# Mutating a nanobody against a helix-turn-helix regulator

The target is a helix-turn-helix transcriptional regulator from a Deltaproteobacteria bacterium: MRASRSSVPLSAGPPSQAAEVIRKWRRRVGLTQEGLAQALSVTFSTVSRWENGHVLPSKLAWRALQQLAIELGCPLEDGAPEDGA

The starting binder is a nanobody (VHH) of 118 residues: QWQLVESGGGLVQAGGSLRLSCTASGFTFSGRAVGWYRQTAGNEREWVAFITSSGRLYYADSVKGRFTISRDNAKNTVYLQMNSLKPEDTAVYYCATPNPGDPGRLSWGQGTPVTVSS

Here is the predicted structure of the unmutated complex.
Amino acid sequence: MRASRSSVPLSAGPPSQAAEVIRKWRRRVGLTQEGLAQALSVTFSTVSRWENGHVLPSKLAWRALQQLAIELGCPLEDGAPEDGA
Amino acid sequence: QWQLVESGGGLVQAGGSLRLSCTASGFTFSGRAVGWYRQTAGNEREWVAFITSSGRLYYADSVKGRFTISRDNAKNTVYLQMNSLKPEDTAVYYCATPNPGDPGRLSWGQGTPVTVSS
């Protein structure tokens, strides 16, 4: 039994690179920005501003995203390619 | 090895209905998130609906009230019931689920084409 890479702990707020984390994850789960906004019940403009780096998600929004990632079984932060191997 | 197979697509007139199926082999769907997606030529793939590991349901605004996602664990199958179809629903429909061997990556079926004529 081998643990795979795990997601960021739920107690953590958004990282400074939240824009890149959200965009990468959203594309991995097959959502458009509009689709993500709809799944989280936020506006399209909100998701766009997160991904363009204009604003970090609130702690509440970040937690909602983490919960969605858990529910979908697709870790929020998977595999920035590591050097090596 | 495991795989997903979509079926149930076809040609239907506007206002009609189709039921798509996504059947897993090699592993069980029970307790796993499954999504339906669609793609038209020249456009990126669009999310349609999720059924989550806990059984919560999510729908894109464009399909709410018309499409219903459901699960039949005994048949290892997830369905997409599509009612009141419109020409803009024309697409190739795919199901996807997290890859059992590579978490954080989805595994996809080959897709089932749906054409809605006006």

The site spans two stretches of the target. One runs from Arg28 to Ala39, with a short loop between helical segments. The other runs from Leu68 through the end of a helix into a loop at Gly73 and Cys74. The nanobody meets them with framework residues and its three binding loops, CDR1, CDR2 and CDR3.

All structures and binding outcomes here are computed predictions, not measurements. Residues are numbered sequentially along each chain, without an antibody numbering scheme.

## Design 1: isoleucine in place of Phe50

Phe50, in the binder's CDR2, rests against target Leu31 and Leu72. Is predicted binding tighter or looser with isoleucine here?

Result: Looser. The variant cannot be placed reliably on the target, so its contacts are unknown. Isoleucine is still hydrophobic, but its smaller, branched side chain probably covers the two leucines less well than a flat ring. Phe50 stays.

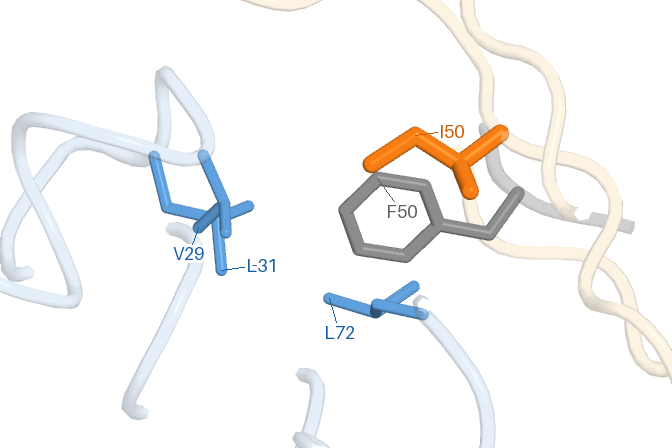
Isoleucine (orange) in place of binder Phe50 (gray), with target Val29, Leu31 and Leu72 in blue. Only one of the repeated predictions is pictured each time, with dashes for its possible hydrogen bonds; the text counts only contacts that most of the models share.

## Design 2: valine in place of Tyr58

Tyr58, also in CDR2, lies against target Ala39 and Leu68. Is the valine variant predicted to be at least as good as the best design so far?

Result: No, it falls far short, and no dependable binding arrangement emerges. Tyrosine touches both stretches of the site, and valine is probably too short to bridge them. Tyr58 stays.

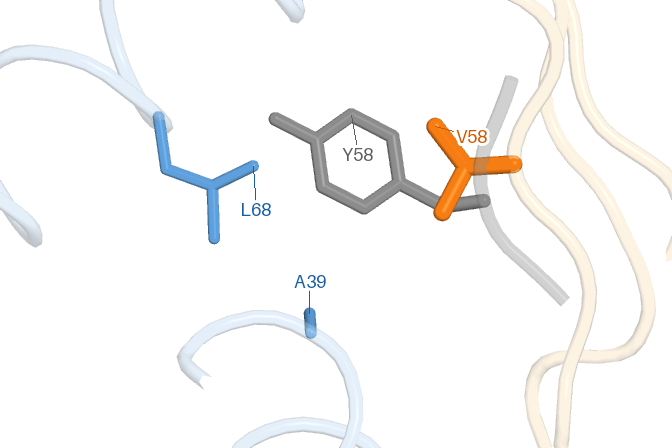
Valine in place of binder Tyr58, with target Ala39 and Leu68.

## Design 3: aspartate in place of Phe50

Aspartate replaces the binder ring that covers target Leu31 and Leu72. Does predicted binding go down?

Result: Yes, it drops sharply, leaving the binder's position uncertain. Burying a carboxylate against leucines would strip away its water without offering a polar partner, which likely adds to the cost of losing the ring. The mutation is dropped.

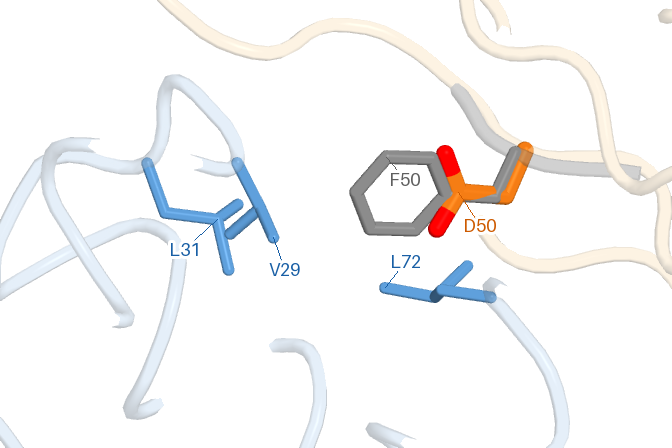
Aspartate in place of binder Phe50, overlaid on the earlier pose, with target Val29, Leu31 and Leu72.

## Design 4: aspartate in place of Leu106

Leu106, in CDR3, sits against target Arg28 and Val29. Is aspartate expected to strengthen, weaken or preserve binding?

Result: It weakens binding greatly, by this prediction, and the modelled complex is unreliable. A nearby arginine does not guarantee a salt bridge. Leucine probably supplies nonpolar contact with the valine and the arginine's carbon chain that aspartate cannot replace. Leu106 stays.

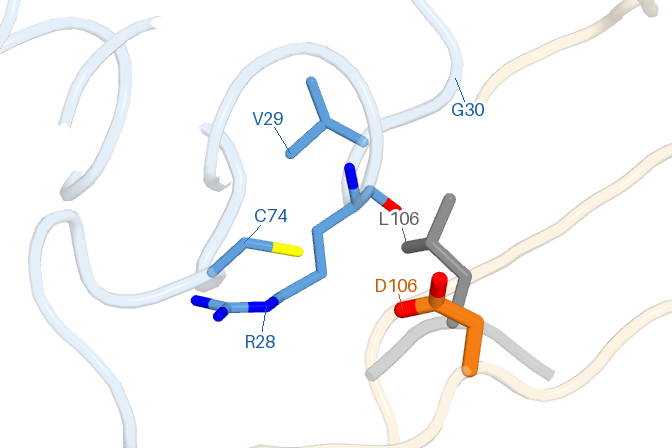
Aspartate in place of binder Leu106, overlaid on the earlier pose, with target Arg28, Val29, Gly30 and Cys74.

## Design 5: serine in place of Gly104

Gly104, in CDR3, hydrogen-bonds through its backbone to target Arg28. Is modelled binding tighter or looser with serine?

Result: Tighter. Ser104 only grazes Arg28 and the hydrogen bond is gone, so the contacts do not explain the gain. Serine may steady the loop, since it allows fewer backbone shapes than glycine. This becomes the best design so far.

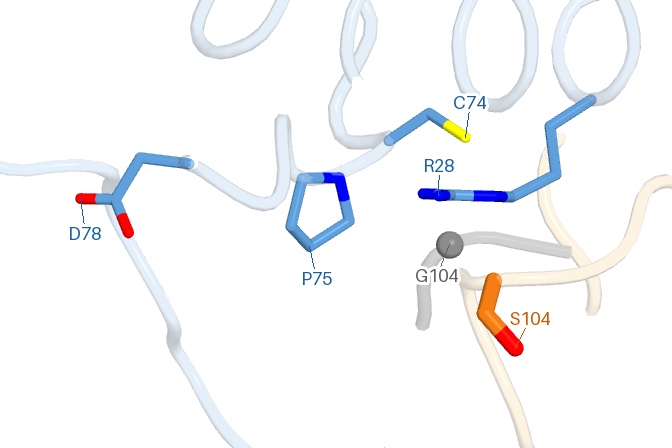
Serine in place of binder Gly104, with target Arg28, Cys74, Pro75 and Asp78.

## Design 6: glycine in place of Phe50

Glycine removes the binder side chain that meets target Leu31 and Leu72. Is this variant expected to keep up with the best design so far?

Result: No, it falls far behind, with no trustworthy placement on the target. Glycine presumably leaves the leucines uncovered and may loosen the binder's own strand. All three replacements point to a need for a large hydrophobic surface, and Phe50 stays.

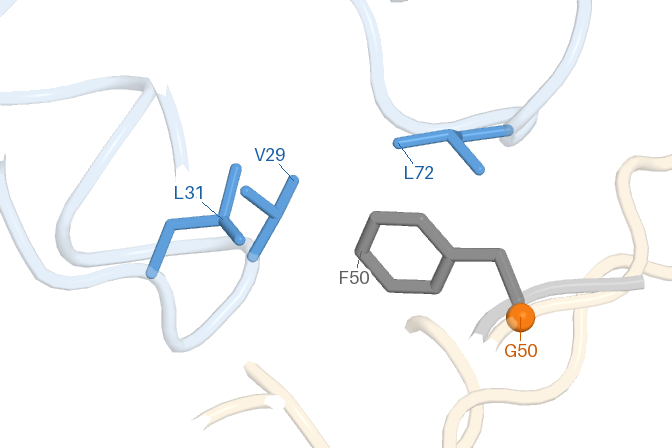
Glycine in place of binder Phe50, overlaid on the earlier pose, with target Val29, Leu31 and Leu72.

## Design 7: aspartate in place of Gly101

Gly101, in CDR3, has no consistent contact with the target. If it becomes aspartate, does computed binding go down?

Result: No, it holds steady. Asp101 finds no lasting partner either, and its charge probably stays in water at little cost. With nothing gained, Gly101 remains.

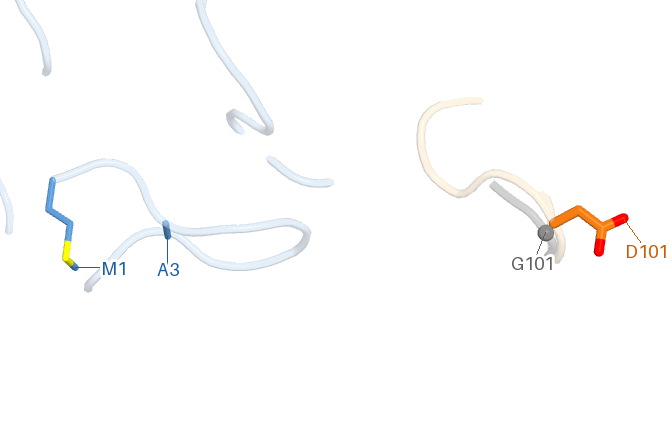
Aspartate in place of binder Gly101, with target Met1 and Ala3.

## Design 8: phenylalanine in place of Pro103

Pro103, in CDR3, brushes target Gly73, Cys74 and Pro75. Does phenylalanine strengthen, weaken or preserve predicted binding?

Result: It preserves it, by this estimate. Phe103 makes only glancing contact with target Arg28, Gly73 and Cys74, apparently finding nowhere to bury its ring. Pro103 is kept.

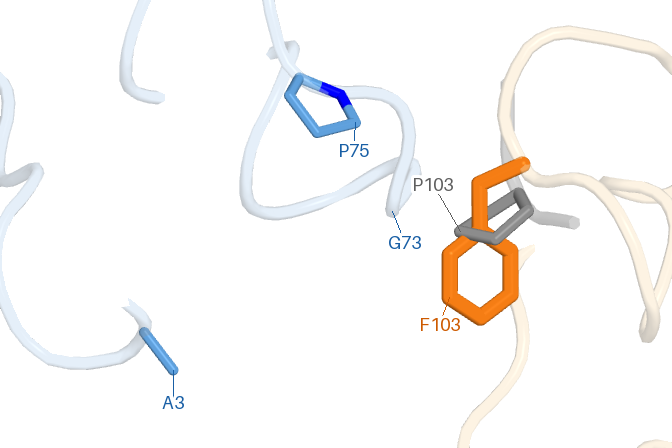
Phenylalanine in place of binder Pro103, with target Ala3, Gly73 and Pro75.

## Design 9: threonine in place of Ser54

Ser54, in CDR2, hydrogen-bonds to target Glu71. Threonine keeps the hydroxyl and adds a methyl group. Is predicted binding tighter or looser?

Result: Neither, really. Thr54 scarcely reaches Glu71, and binder Thr52 also loses its hydrogen bond to that residue. These bonds may be worth little because water can replace them. Ser54 stays.

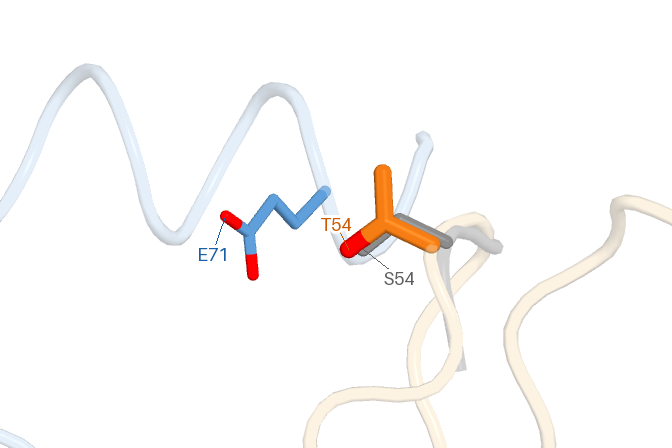
Threonine in place of binder Ser54, with target Glu71.

## Design 10: aspartate in place of Pro103

This mutation puts a charge where binder Pro103 skims target Gly73, Cys74 and Pro75. Is the variant predicted to be at least level with the best design so far?

Result: Yes, it roughly matches it. Asp103 has no persistent target contact, which suggests that proline's light touches contribute little. The mutation is not carried forward.

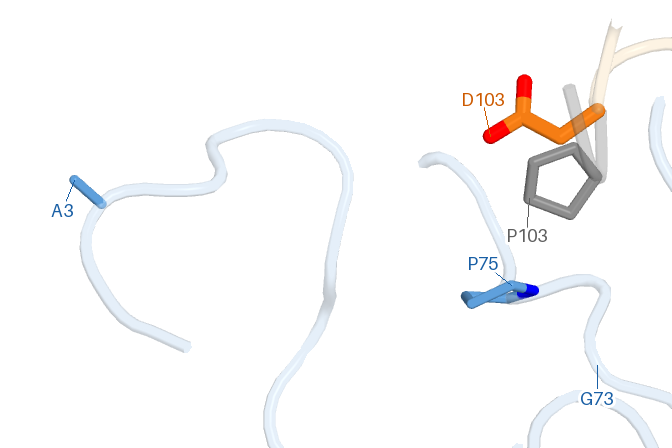
Aspartate in place of binder Pro103, with target Ala3, Gly73 and Pro75.

## Design 11: serine in place of Gly101

Serine adds a small polar side chain at binder Gly101, which lacks a regular partner on the target. Does modelled binding go down?

Result: No, it stays about level. Like aspartate, serine forms no stable contact, so this position seems to lie outside the working interface. Gly101 is retained.

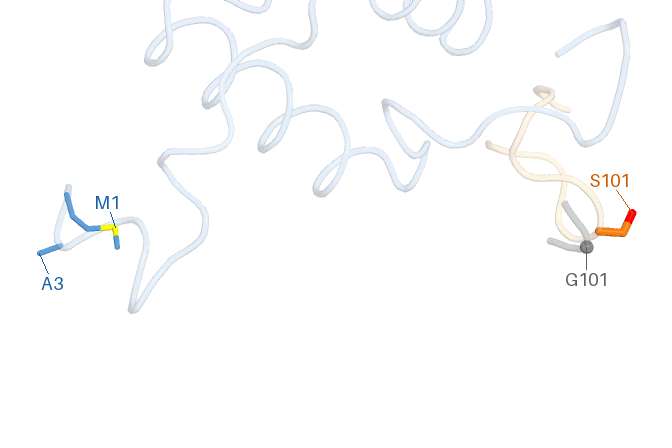
Serine in place of binder Gly101, with target Met1 and Ala3.

## Design 12: phenylalanine in place of Ser54

A nonpolar ring replaces the binder hydroxyl that bonds to target Glu71. Is this expected to strengthen, weaken or preserve binding?

Result: Binding is preserved, by this prediction. Phe54 does not settle against the target. Glu71 loses its hydrogen bond from binder Thr52 but gains one from binder Tyr58, which may compensate. Ser54 stays.

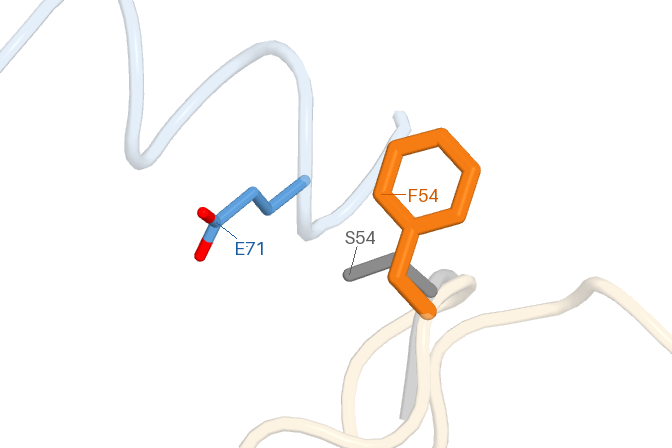
Phenylalanine in place of binder Ser54, with target Glu71.

## Design 13: tyrosine in place of Ser54

Tyrosine offers both a ring and a hydroxyl where binder Ser54 bonds to target Glu71. Is computed binding tighter or looser?

Result: Neither, really. Tyr54 leans on Glu71, and binder Tyr58 again takes over from Thr52 as a hydrogen-bond partner. The two arrangements appear to be of similar worth, and Ser54 is kept.

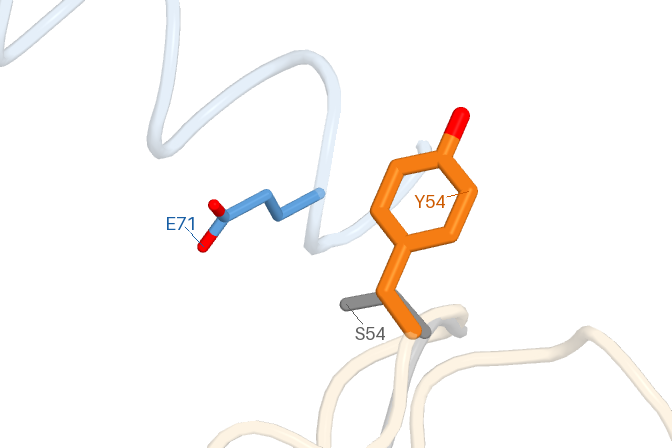
Tyrosine in place of binder Ser54, with target Glu71.

## Design 14: glutamine in place of Pro103

Flexible, polar glutamine replaces the binder proline that lightly touches target Gly73, Cys74 and Pro75. Is it expected to do at least as well as the best design so far?

Result: Yes, it about matches it. Gln103 grazes the same residues, and binder Tyr37 gains contact with target Val29 without evident benefit. Position 103 seems largely indifferent to side-chain chemistry, and proline remains.

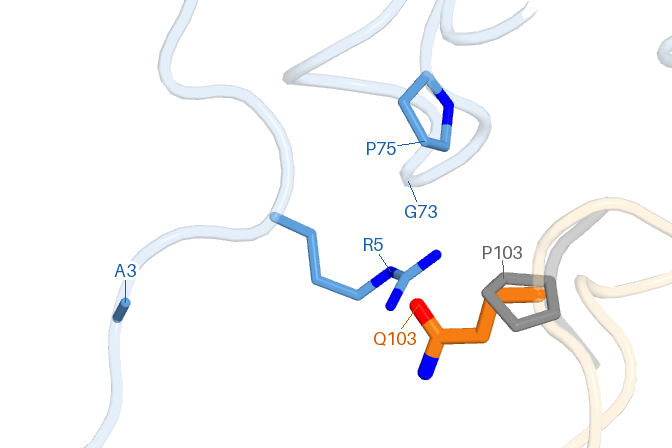
Glutamine in place of binder Pro103, with target Ala3, Arg5, Gly73 and Pro75.

## Design 15: leucine in place of Pro98

In the best design so far, Pro98 of CDR3 only just reaches target Leu72 and Gly73. If it becomes leucine, does predicted binding go down?

Result: No, it goes up. Leu98 fits against target Cys74, although binder Ser53 loses its backbone hydrogen bond with target Glu71. The longer hydrophobic side chain probably fills space beside the cysteine better than proline does. Leu98 joins Ser104 in the best design so far.

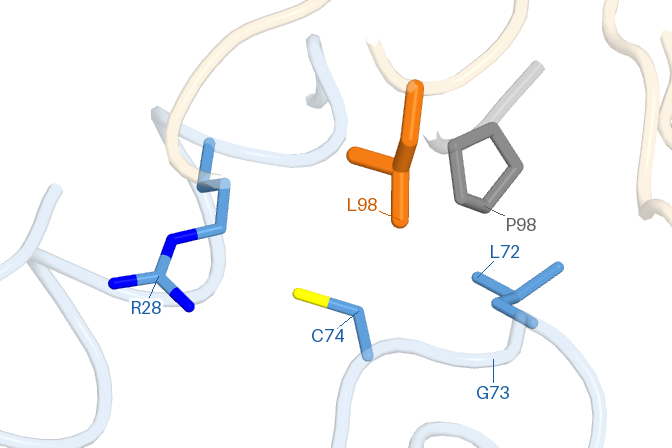
Leucine in place of binder Pro98, with target Arg28, Leu72, Gly73 and Cys74.

## Design 16: isoleucine in place of Ser53

Ser53, in CDR2, now makes only faint contact with target Glu71. Does isoleucine strengthen, weaken or preserve modelled binding?

Result: It strengthens it, by this estimate. Ile53 presses against Glu71 and restores the hydrogen bond between their backbones. Its branched side chain may both restrain the loop and cover the glutamate's nonpolar carbons. Ile53 is carried forward with Leu98 and Ser104.

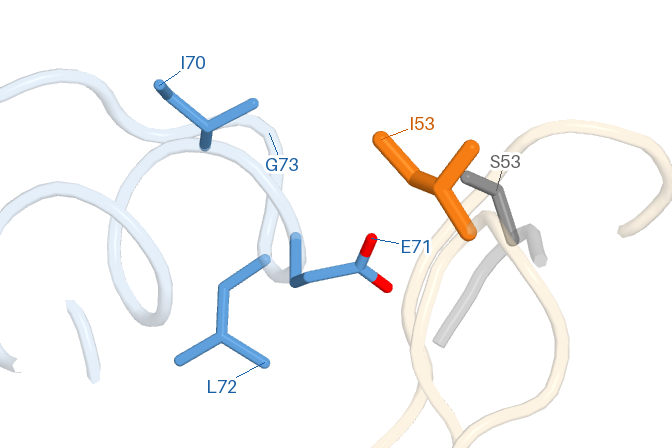
Isoleucine in place of binder Ser53, with target Ile70, Glu71, Leu72 and Gly73.

## Design 17: arginine in place of Tyr58

Binder Tyr58 lies across target Ala39 and Leu68. Is predicted binding tighter or looser with a long, positively charged arginine here?

Result: Looser. Arg58 hydrogen-bonds to the backbone of Ala39 but gives up the ring's packing on both residues. Taken with the valine result, this suggests that the position needs a broad nonpolar face as well as reach. Tyr58 stays.

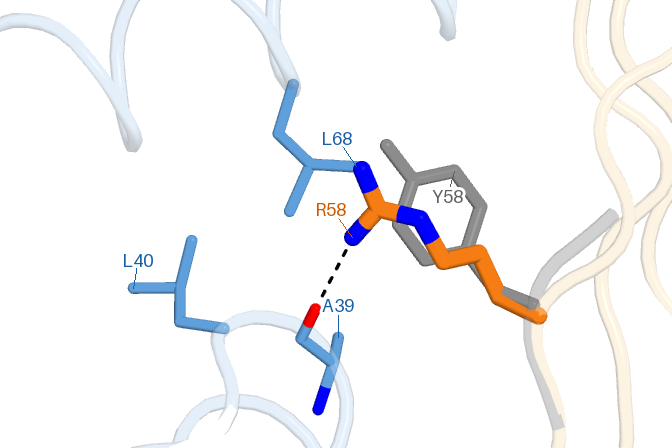
Arginine in place of binder Tyr58, with target Ala39, Leu40 and Leu68.

## Design 18: tryptophan in place of Ser104

Binder Ser104 touches target Arg28 only lightly. Is a tryptophan variant predicted to be at least as good as the best design so far?

Result: No, it falls short. Trp104 spreads over target Arg28, Glu77, Ala80 and Pro81, so the amount of contact does not explain the loss. The bulky ring may strain CDR3 or restrict a mobile part of the target. Ser104 stays.

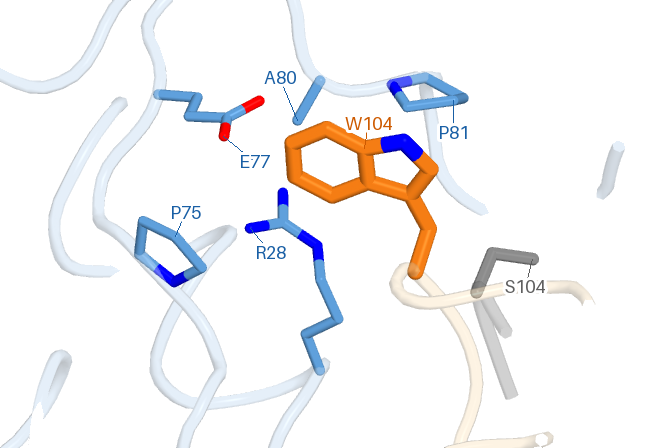
Tryptophan in place of binder Ser104, with target Arg28, Pro75, Glu77, Ala80 and Pro81.

## Design 19: asparagine in place of Ser54

Binder Ser54 now hydrogen-bonds to target Glu71 through both backbone and side chain. With asparagine, does computed binding go down?

Result: No, it holds steady. Asn54 has no regular target contact, and binder Thr52 loses its bond to Glu71. The glutamate instead forms a salt bridge with binder Arg56 and a hydrogen bond with Tyr58, plausibly an even trade. Ser54 is kept.

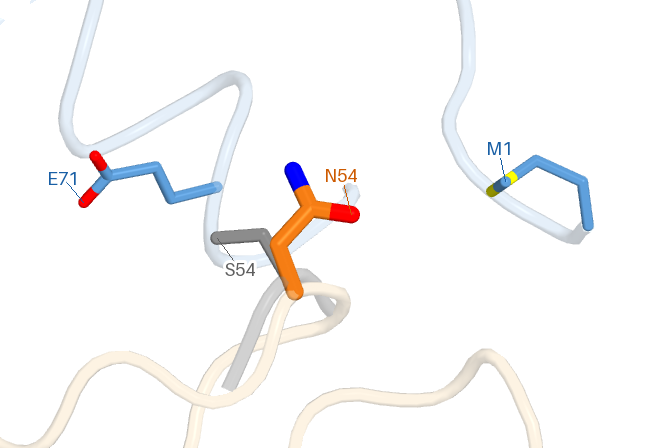
Asparagine in place of binder Ser54, with target Met1 and Glu71.

## The best design overall

Design 16 is the best, with isoleucine in place of Ser53, leucine in place of Pro98 and serine in place of Gly104. It is predicted to bind far better than the starting nanobody, and its interface is modelled with confidence.

Its sequence is: QWQLVESGGGLVQAGGSLRLSCTASGFTFSGRAVGWYRQTAGNEREWVAFITISGRLYYADSVKGRFTISRDNAKNTVYLQMNSLKPEDTAVYYCATLNPGDPSRLSWGQGTPVTVSS

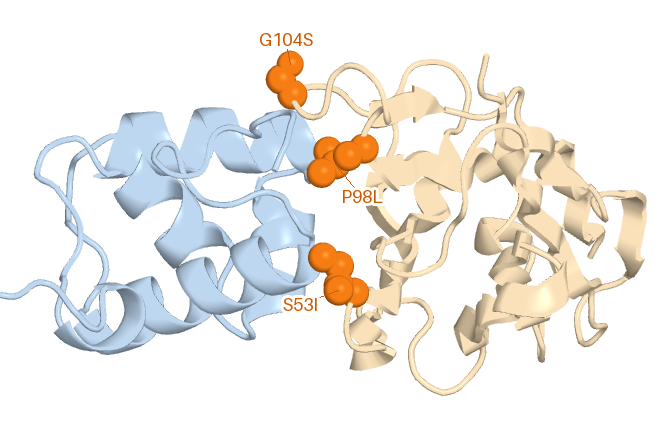
The whole final complex, with the target pale blue, the binder pale orange and the side chains of binder Ile53, Leu98 and Ser104 as orange spheres.

## What this target wants from a binder

The predictions favor hydrophobic cover across both stretches of the site. They call for aromatic side chains at binder position 50, over target Leu31 and Leu72, and at position 58, over target Ala39 and Leu68. They also favor keeping nonpolar Leu106 against target Val29.

Several unmutated binder residues complete the modelled interface, though their importance is untested. Ala33 meets target Leu72, Trp47 covers target Leu31, Gly35 and Ala39, and Glu44 rests on target Thr32. Tyr37 bonds to the backbone of target Val29, and the backbone of Asp61 bonds to target Gln38.

Around this core, the predictions favor medium-sized aliphatic side chains, with Ile53 against target Glu71 and Leu98 against target Cys74. At binder position 104 they prefer serine to either glycine or tryptophan. Positions 54, 101 and 103 tolerate every replacement tried without improving, probably because target Glu71 can change partners and the two CDR3 positions hardly engage the target.

For predicted binding, avoid smaller or charged side chains at binder positions 50 and 58, aspartate at 106 and great bulk at 104. An added hydrogen bond or a wider contact is not enough by itself to improve a design.